The target is a TIGR03618 family F420-dependent PPOX class oxidoreductase.

Target sequence: MTDPVDTKAKLEAFLAEPRLGTLITRRRDGTPVGVPVWFEWTGTSVEMFASRTSAKVRRVRKNPAASLVVANHIGEYEAWVSFEGAVTVSDQGGIELANRLASRYWDLSDPRNRKELDSWERNPEAFCLLKLTPHRIRTG

Starting antibody Fv, with each chain numbered sequentially: VH: QITLKESGPTLVKPTQTLTLTCTVSGFSLTDYAVNWIRQPPGKALEWLGVIYEDGSKFYNAAFMSRLTITKDNSKNQVVLTMNNMDPVDTATYYCARVDDDDPPYAFAYWGQGTLVTVSS VL: DIQMTQSPSSLSASVGDRVTITCKASQDISSELAWYQQKPGKAPKLLIYDASTRATGVPDRFSGSGYGTDFTFTISSLQPEDIATYFCQQAALMPLTFGQGTKLEIK

Folding the sequences together gives this model.
């Protein structure tokens, strides 16, 4: 059994480098849908950005129940975390997070990545902030 | 059976305010967003905006200074209000809905449309 | 805003012909494109969504393809009832935008 400080330290160490998360949401009929996302753990919530027109934003507006699973890369020692909770959608903050996460997940000296981020910055209203507030965190 | 039907005046004078009502049946406005789209005669369709299930809205920036979309869930009505009408606003006005939201914004259900003419 | 450019603006073809219409987006929209049929005095009818998926009840002769900026709509064997205007719509960025249409006539 890990105490709260030990669990927090393990989580922070695991997420010290960028990892893809799998965001699980539900369709109206209850079907679970998993999609890869970039994310930021704030210490209390998981923040993600998405296009305002994306299906995942529509799904969470209708049903906020969601989870995010993050697993080790192949070749790493086995570790994972699952955040279970509810997602809120905010019309502000998405482009700011997109900029932070692009710096974290991409090599911005690569002109293809730079060009893509520039295109996002020309259309900042295209992005929403998704905030998952976990009611349960599981680790392995 | 899912239906949408636009109603309201067919003739308005320049500077007047247009009010159109979309009456829906076969689904609840708490379950689906409704979009407003118009088509000037002989021209491409123009998306005006959307009102979501929770009442939040998103408008085309070209119209947002004079556009308001509201709804009454219990009456199955979505209302478009557009201020300061001009002859260039002459168009057929449609309300529309997706089939489901995967993918979003492919409009499977349309009202029949109502032609609004703006002239003196 | 994303501009959608269709080609051609009009065309005439014979019953049984293969008809091809193209749509070009001013920026990458991945597969977020729909095709509609509109007959005079009627509301648009959704034919294709997600670039290549036929909507329910749409005949097999209608198909779509493409990814990114270049999209193609095809009627494999033109039928008399296919006289209409056809147009594309992108769903990648608000405001949602539409092509100006291709008017299809039978010779």
């Amino acid at each position: 059994m890990t105490d709260p400080v030990d669990t927090k330290a393990k989580l922070e160490a695991f997420l010290a480098e960028p990892r893809l998360g799998t965001l699980i949401t539900r369709r109206r009929d209850g079907t679970p849908v998993g999609v890869p996302v970039w994310f930021e753990w704030t210490g209390t919530s998981v923040e993600m950005f998405a296009s305002r027109t994306s299906a995942k934003v529509r799904r969470v507006r209708k049903n906020p129940a969601a989870s995010l699973v993050v697993a080790n890369h192949i070749g790493e020692y086995e570790a994972w975390v699952s955040f279970e909770g509810a997602v809120t959608v905010s019309d502000q903050g998405g482009i700011e997070l997109a900029n932070r996460l692009a710096s974290r997940y991409w090599d911005l000296s690569d002109p293809r990545n730079r060009k893509e981020l520039d295109s996002w910055e020309r259309n900042p209203e295209a992005f929403c902030l998704l905030k998952l507030t976990p009611h349960r965190i599981r680790t392995g | 059976q899912i239906t949408l039907k636009e109603s309201g005046p067919t003739l308005v004078k320049p500077t007047q305010t247009l009010t159109l009502t979309c009456t829906v049946s076969g689904f609840s406005l708490t379950d689906y967003a409704v979009n407003w789209i118009r088509q000037p005669p002989g021209k491409a369709l123009e998306w005006l905006g959307v009102i979501y299930e929770d009442g939040s809205k998103f408008y085309n920036a070209a119209f947002m200074s004079r556009l308001t979309i509201t709804k009454d869930n219990s009456k199955n009505q979505v209302v478009l209000t557009m201020n300061n009408m001009d002859p260039v606003d002459t168009a057929t006005y449609y309300c529309a809905r997706v089939d489901d939201d995967d993918p979003p914004y492919a409009f499977a259900y349309w009202g029949q449309g109502t032609l609004v003419t703006v002239s003196s | 805003d994303i501009q959608m450019t269709q080609s051609p603006s009009s065309l005439s073809a014979s019953v049984g012909d293969r008809v091809t219409i193209t749509c070009k987006a001013s920026q990458d929209i991945s597969s977020e494109l729909a095709w509609y049929q509109q007959k005079p005095g009627k509301a648009p009818k959704l034919l294709i969504y997600d670039a290549s998926t036929r909507a329910t009840g749409v005949p097999d002769r209608f198909s779509g393809s493409g990814y990114g900026t270049d999209f193609t709509f095809t009627i494999s064997s033109l039928q008399p009832e296919d006289i209409a205007t056809y147009f594309c719509q992108q769903a990648a960025l608000m405001p949602l935008t539409f092509g100006q249409g291709t008017k299809l006539e039978i010779k």

All structures and binding effects described here are computational predictions, not measurements.

## Step 1: heavy-chain Y32L and F58S

The modeled complex suggests that heavy-chain Y32L and F58S greatly loosen binding relative to the parent, the best design so far and here the starting antibody. In the parent, Y32 rests against target R28 and F58 against target R52. Aromatic rings offer arginine a broad face that leucine and serine cannot reproduce. The variant yields no reliable structure, however, so this explanation is an inference, and neither substitution can be singled out. Both are discarded.

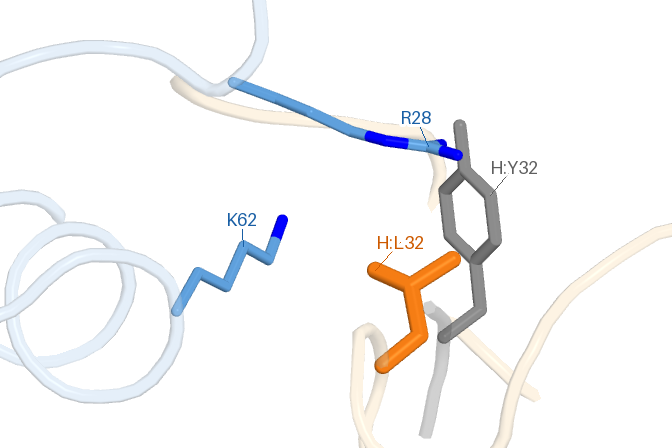
Heavy-chain Y32L beside target R28 and K62, with the old side chain gray, the new one orange and target residues blue. In every panel, a dashed line is a polar contact in that particular model; the text counts only contacts that most of the models share.

## Step 2: heavy-chain Y32E

With heavy-chain Y32E, the predicted complex seems more tightly bound. Where tyrosine lies against target R28, glutamate forms salt bridges with both R28 and K62. Nearby, heavy-chain D101 gains a salt bridge to R28 and D99 a backbone hydrogen bond, although D31 loses its bridge and heavy-chain R97 brings a like charge close. This basic patch appears to reward a complementary charge more than an aromatic ring. Y32E joins the parent.

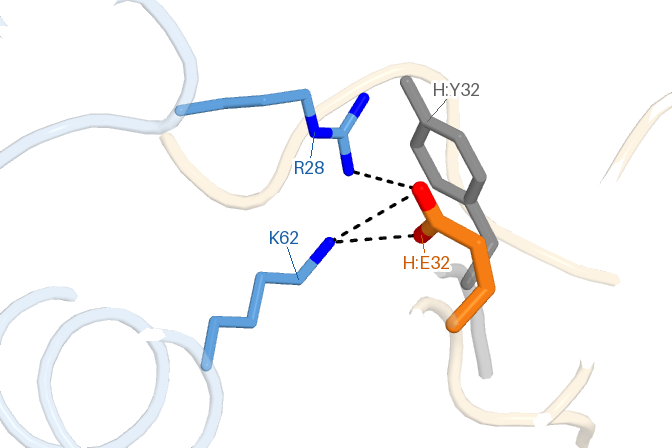
Heavy-chain Y32E with target R28 and K62.

## Step 3: light-chain A91G and L93Y

Carrying light-chain A91G and L93Y, the binder is expected to attach much less firmly. Position 91 keeps its backbone hydrogen bond to target T53, while position 93 moves from target N123 and A126 to A126 and F127. Some contacts form around target S51 to S54, but the heavy chain loses polar links from D31 to target K62 and from D99 and D101 to target R28. These distant losses may outweigh the local gains. The parent is unchanged.

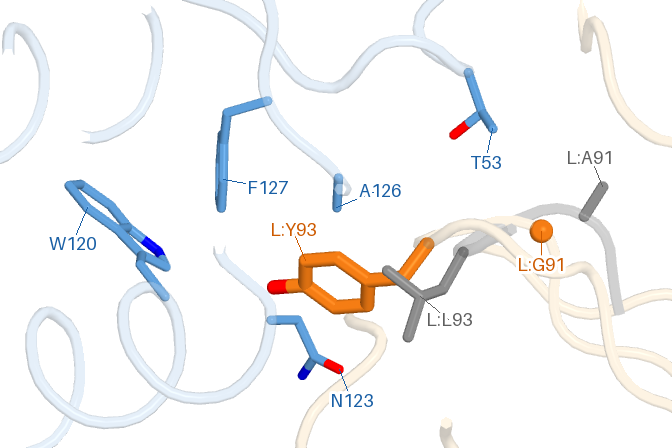
Light-chain A91G and L93Y with target T53, W120, N123, A126 and F127.

## Step 4: heavy-chain A33F and D102G

Consider heavy-chain A33F and D102G, which together sharply worsen predicted binding. In the parent, A33 only grazes target R58, and D102 forms a salt bridge with target R27. Glycine removes that charge and makes the loop more flexible, while phenylalanine may crowd a site that holds only a methyl group. Either could be responsible, and the variant cannot be placed on the target with confidence. Neither is kept.

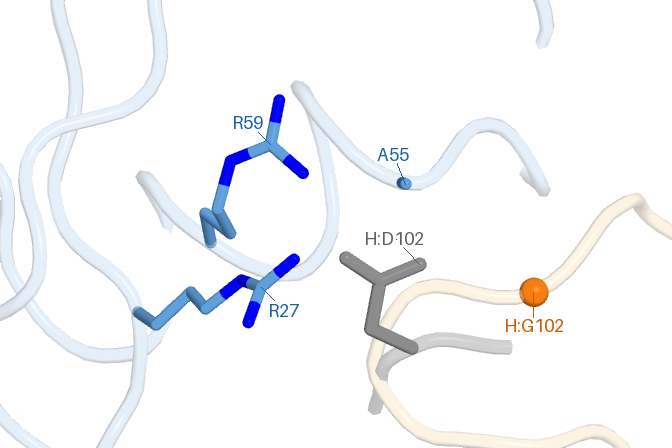
Heavy-chain D102G with target R27, A55 and R59.

## Step 5: heavy-chain P104T and light-chain L93Y

The binder is altered by heavy-chain P104T and light-chain L93Y. Its predicted grip is thereby tightened. P104 lies against target A55 and R58, whereas threonine only brushes R58. The tyrosine retains leucine's contacts with target N123 and A126 and extends to F127.

The binder also shifts on the target. Heavy-chain F58 reaches target E125, and heavy-chain D100 forms salt bridges with target R28 and K62, while heavy-chain Y52 and E53 lose their hold on R58. Since L93Y also belongs to the unfavorable pair in step 3, its value seems to depend on context; removing the proline may let the interface settle around the larger ring. Both substitutions carry forward.

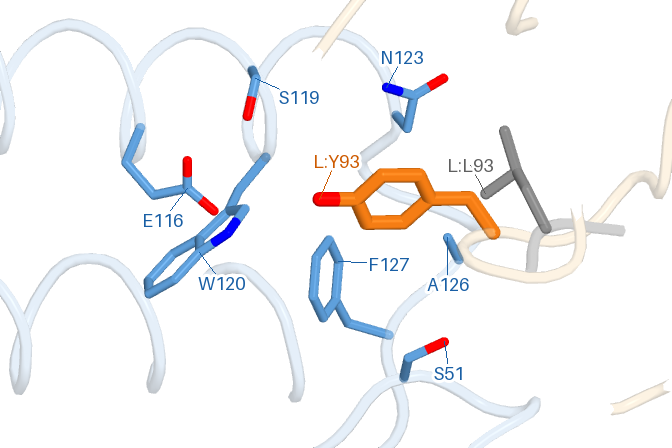
Light-chain L93Y amid target residues including S51, N123, A126 and F127.

## Step 6: heavy-chain P103S and light-chain A91G

The modeled complex suggests that heavy-chain P103S and light-chain A91G tighten binding relative to the parent. Both positions keep their backbone hydrogen bonds, 103 to target R58 and 91 to target T53. The change lies elsewhere in CDR-H3, the third heavy-chain binding loop: D100 and D101 gain backbone hydrogen bonds to R58 as D102 loses its own, and D101 also settles against that arginine. D100 gives up its salt bridges.

Serine restricts the backbone less than proline and plausibly lets the loop fit around R58, though its effect cannot be separated from the glycine's. Both enter the parent.

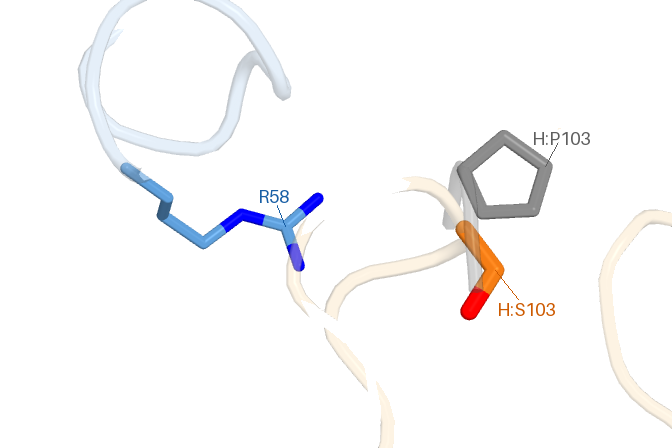
Heavy-chain P103S with target R58.

## Step 7: heavy-chain D101E and light-chain L96S

With heavy-chain D101E and light-chain L96S, the modeled complex seems more loosely bound. The longer glutamate lies along target R58, R59 and K62 and hydrogen-bonds to the backbone of R28, but lacks aspartate's salt bridge to K62 and backbone bond to R58. Serine loses leucine's faint contact with target T53. This step alone cannot divide the cost between them, and the pair is dropped.

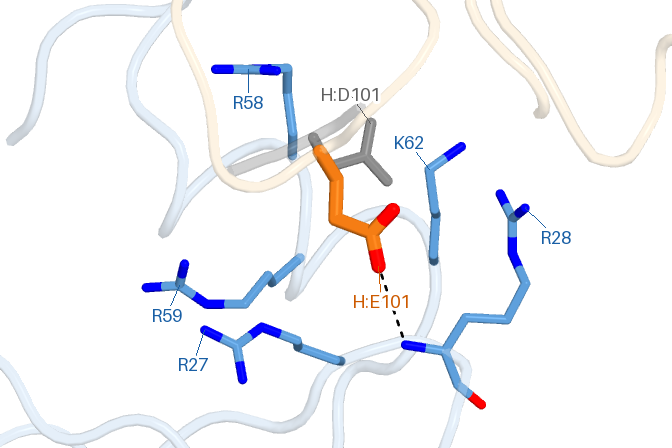
Heavy-chain D101E with target R27, R28, R58, R59 and K62.

## Step 8: heavy-chain Y52W

Carrying heavy-chain Y52W, the binder is predicted to attach about as firmly as before. Either ring rests against target R61, so the larger indole apparently adds little to what tyrosine supplies. The parent keeps Y52.

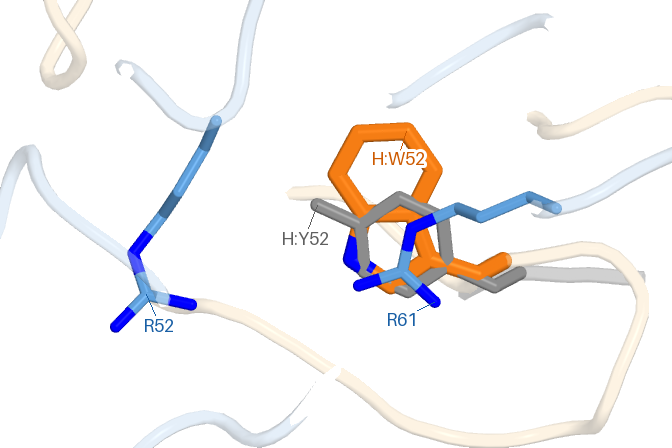
Heavy-chain Y52W with target R52 and R61.

## Step 9: heavy-chain D101E

Consider heavy-chain D101E by itself, which leaves predicted binding about the same. The residue trades its contacts with target R58 and K62 for packing against R27 and R59 and a hydrogen bond to the R28 backbone, apparently an even exchange. This points to light-chain L96S, alone or in combination, as the liability in step 7. D101 stays.

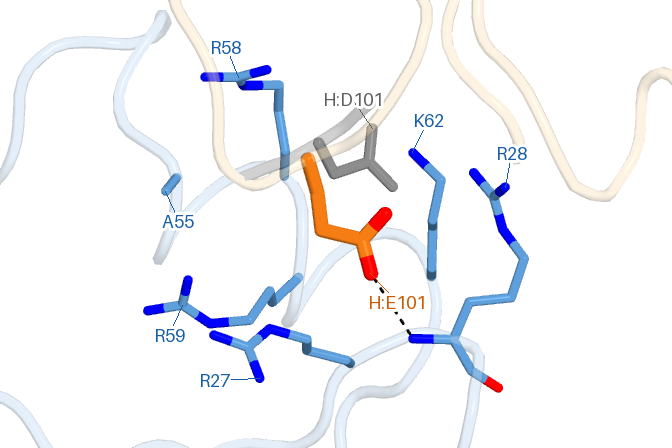
Heavy-chain D101E with target R27, R28, A55, R58, R59 and K62.

## Step 10: heavy-chain Y105W

The binder is altered by heavy-chain Y105W. Its computed grip is greatly loosened. Like tyrosine, tryptophan lies against target T53 and R58, and it even adds a hydrogen bond to the T53 backbone. Yet heavy-chain D100 loses its backbone bond to R58, D101 its packing there, and F58 its contact with target E125. The bulkier ring probably displaces its neighbors, at a cost that the new bond cannot repay. Y105 is retained.

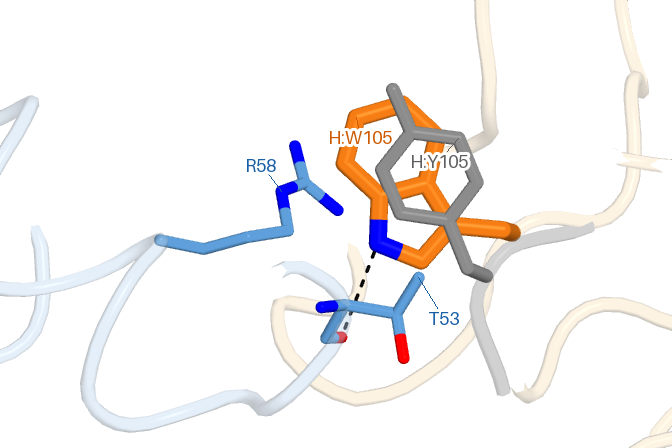
Heavy-chain Y105W with target T53 and R58.

## Step 11: heavy-chain S103W and light-chain L96Y

Modeling suggests that heavy-chain S103W and light-chain L96Y loosen binding severely. In the parent, S103 makes a backbone hydrogen bond to target R58, and L96 just reaches target T53. Two larger rings may distort these loops, but there is no dependable structure to confirm this. Both are discarded.

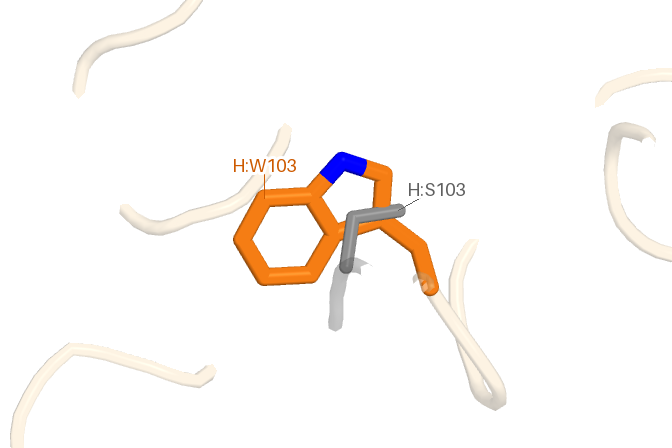
Heavy-chain S103W, with no target residue near enough to draw.

## Step 12: light-chain G91D and L96F

With light-chain G91D and L96F, the predicted complex seems far more loosely bound. Phenylalanine meets target T53 more fully than leucine does, but position 91 loses its backbone hydrogen bond to that residue. CDR-H3 rearranges its contacts around target R58, and the heavy-chain contacts lost in step 10 disappear again. Added bulk or charge beside T53 may be hard to accommodate. The parent stands.

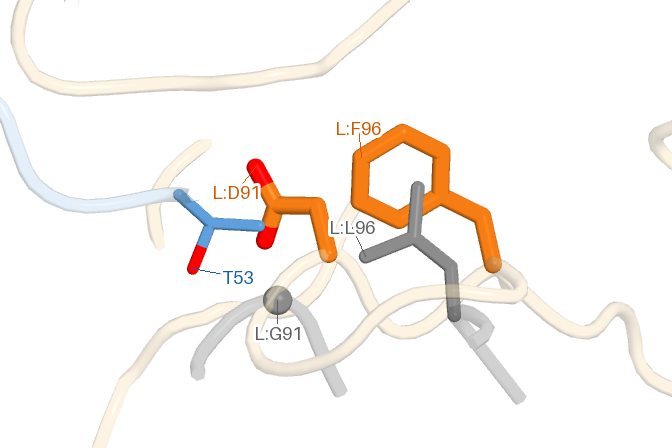
Light-chain G91D and L96F with target T53.

## Step 13: heavy-chain E32A and Y105W

Carrying heavy-chain E32A and Y105W, the binder is expected to attach far less firmly. Alanine removes the salt bridge from E32 to target K62, and tryptophan repeats the extra hydrogen bond and the losses of step 10. New contacts, including a salt bridge from heavy-chain D54 to target R61, do not compensate. Because Y105W is very costly alone, the effect of E32A remains uncertain. Neither is adopted.

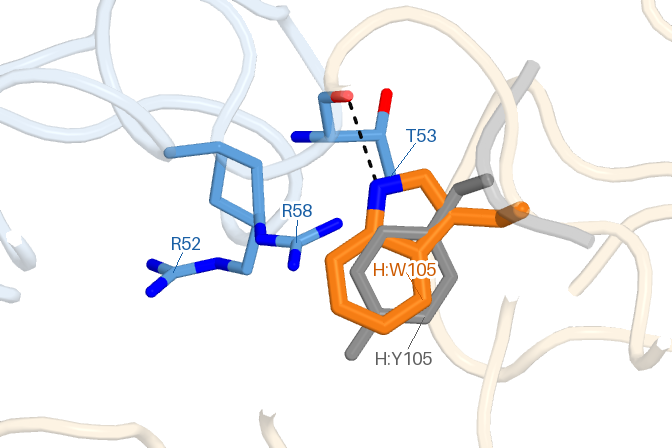
Heavy-chain Y105W with target R52, T53 and R58.

## Step 14: heavy-chain D100P

Consider heavy-chain D100P, which has little effect on predicted binding. The backbone hydrogen bond to target R58 gives way to a glancing contact, and heavy-chain D101 no longer rests against R58. The contacts do not explain why these losses are tolerated. The parent keeps D100.

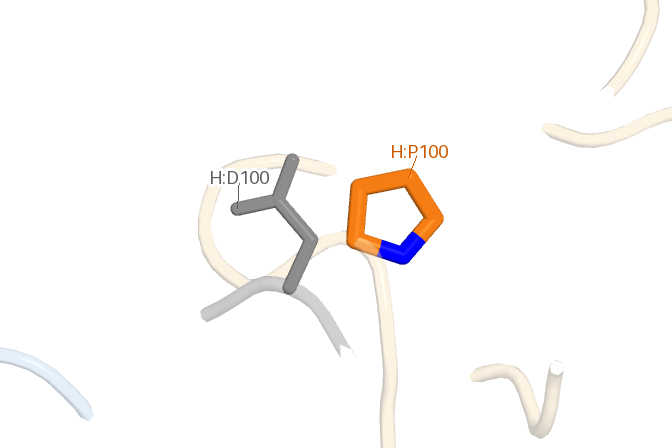
Heavy-chain D100P, with no target residue close enough to show.

## Step 15: heavy-chain S56E and light-chain A92I

The binder is altered by heavy-chain S56E and light-chain A92I. Its modeled grip stays much as it was. Serine hardly reaches target R61, and its replacement sits near the like charge of target D91. Position 92 keeps its backbone hydrogen bonds to target S51 and T53, which need no particular side chain, and light-chain Y93 regains contact with target N123. The effects may be small or may cancel. Neither substitution is kept.

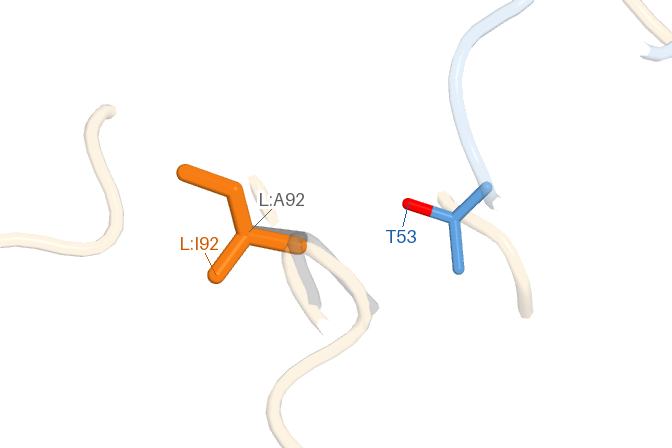
Light-chain A92I with target T53.

## The resulting design

The best design is the parent established in step 6, with heavy-chain Y32E, P103S and P104T and light-chain A91G and L93Y. It is predicted to bind far better than the starting antibody, and its interface is modeled with confidence.

Final sequence: VH: QITLKESGPTLVKPTQTLTLTCTVSGFSLTDEAVNWIRQPPGKALEWLGVIYEDGSKFYNAAFMSRLTITKDNSKNQVVLTMNNMDPVDTATYYCARVDDDDSTYAFAYWGQGTLVTVSS VL: DIQMTQSPSSLSASVGDRVTITCKASQDISSELAWYQQKPGKAPKLLIYDASTRATGVPDRFSGSGYGTDFTFTISSLQPEDIATYFCQQGAYMPLTFGQGTKLEIK

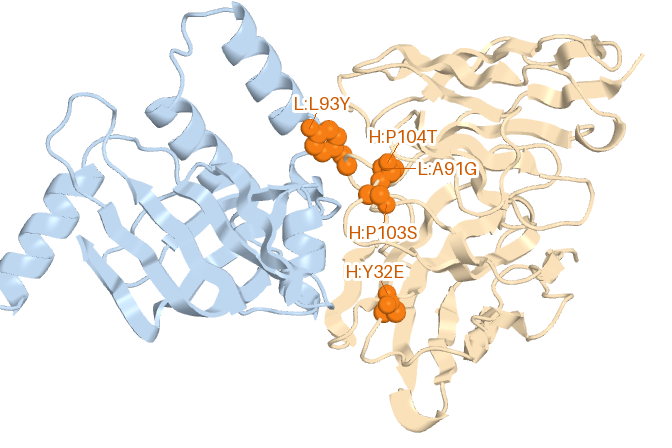
The whole final complex, with the target pale blue, the binder pale orange and side chains that differ from the start as orange spheres.

The predictions favor acidic heavy-chain residues facing the target's basic patch: E32, E53 and D101 pair with target K62, and D102 with target R27 and R59. Of the retained substitutions, only Y32E shows its benefit in isolation. Heavy-chain aromatics supply packing, with tyrosine or tryptophan at 52 against target R61, F58 against target R52 and E125, and Y105 against target T53 and R58. CDR-H3 holds R58 through backbone hydrogen bonds, and the favored combinations replace its prolines at 103 and 104 with small polar residues.

On the light chain, the favored arrangement has G91 and position 92 making backbone hydrogen bonds to target T53, Y93 covering target S51, A126 and F127, and M94 lying against target R52 and T53.

The clearest substitution to avoid is heavy-chain Y105W. With less certainty, because the evidence comes from pairs, the predictions also disfavor replacing light-chain L96, placing aspartate at light-chain 91, removing the heavy-chain F58 ring or D102 charge, and adding large rings at heavy-chain 33 or 103.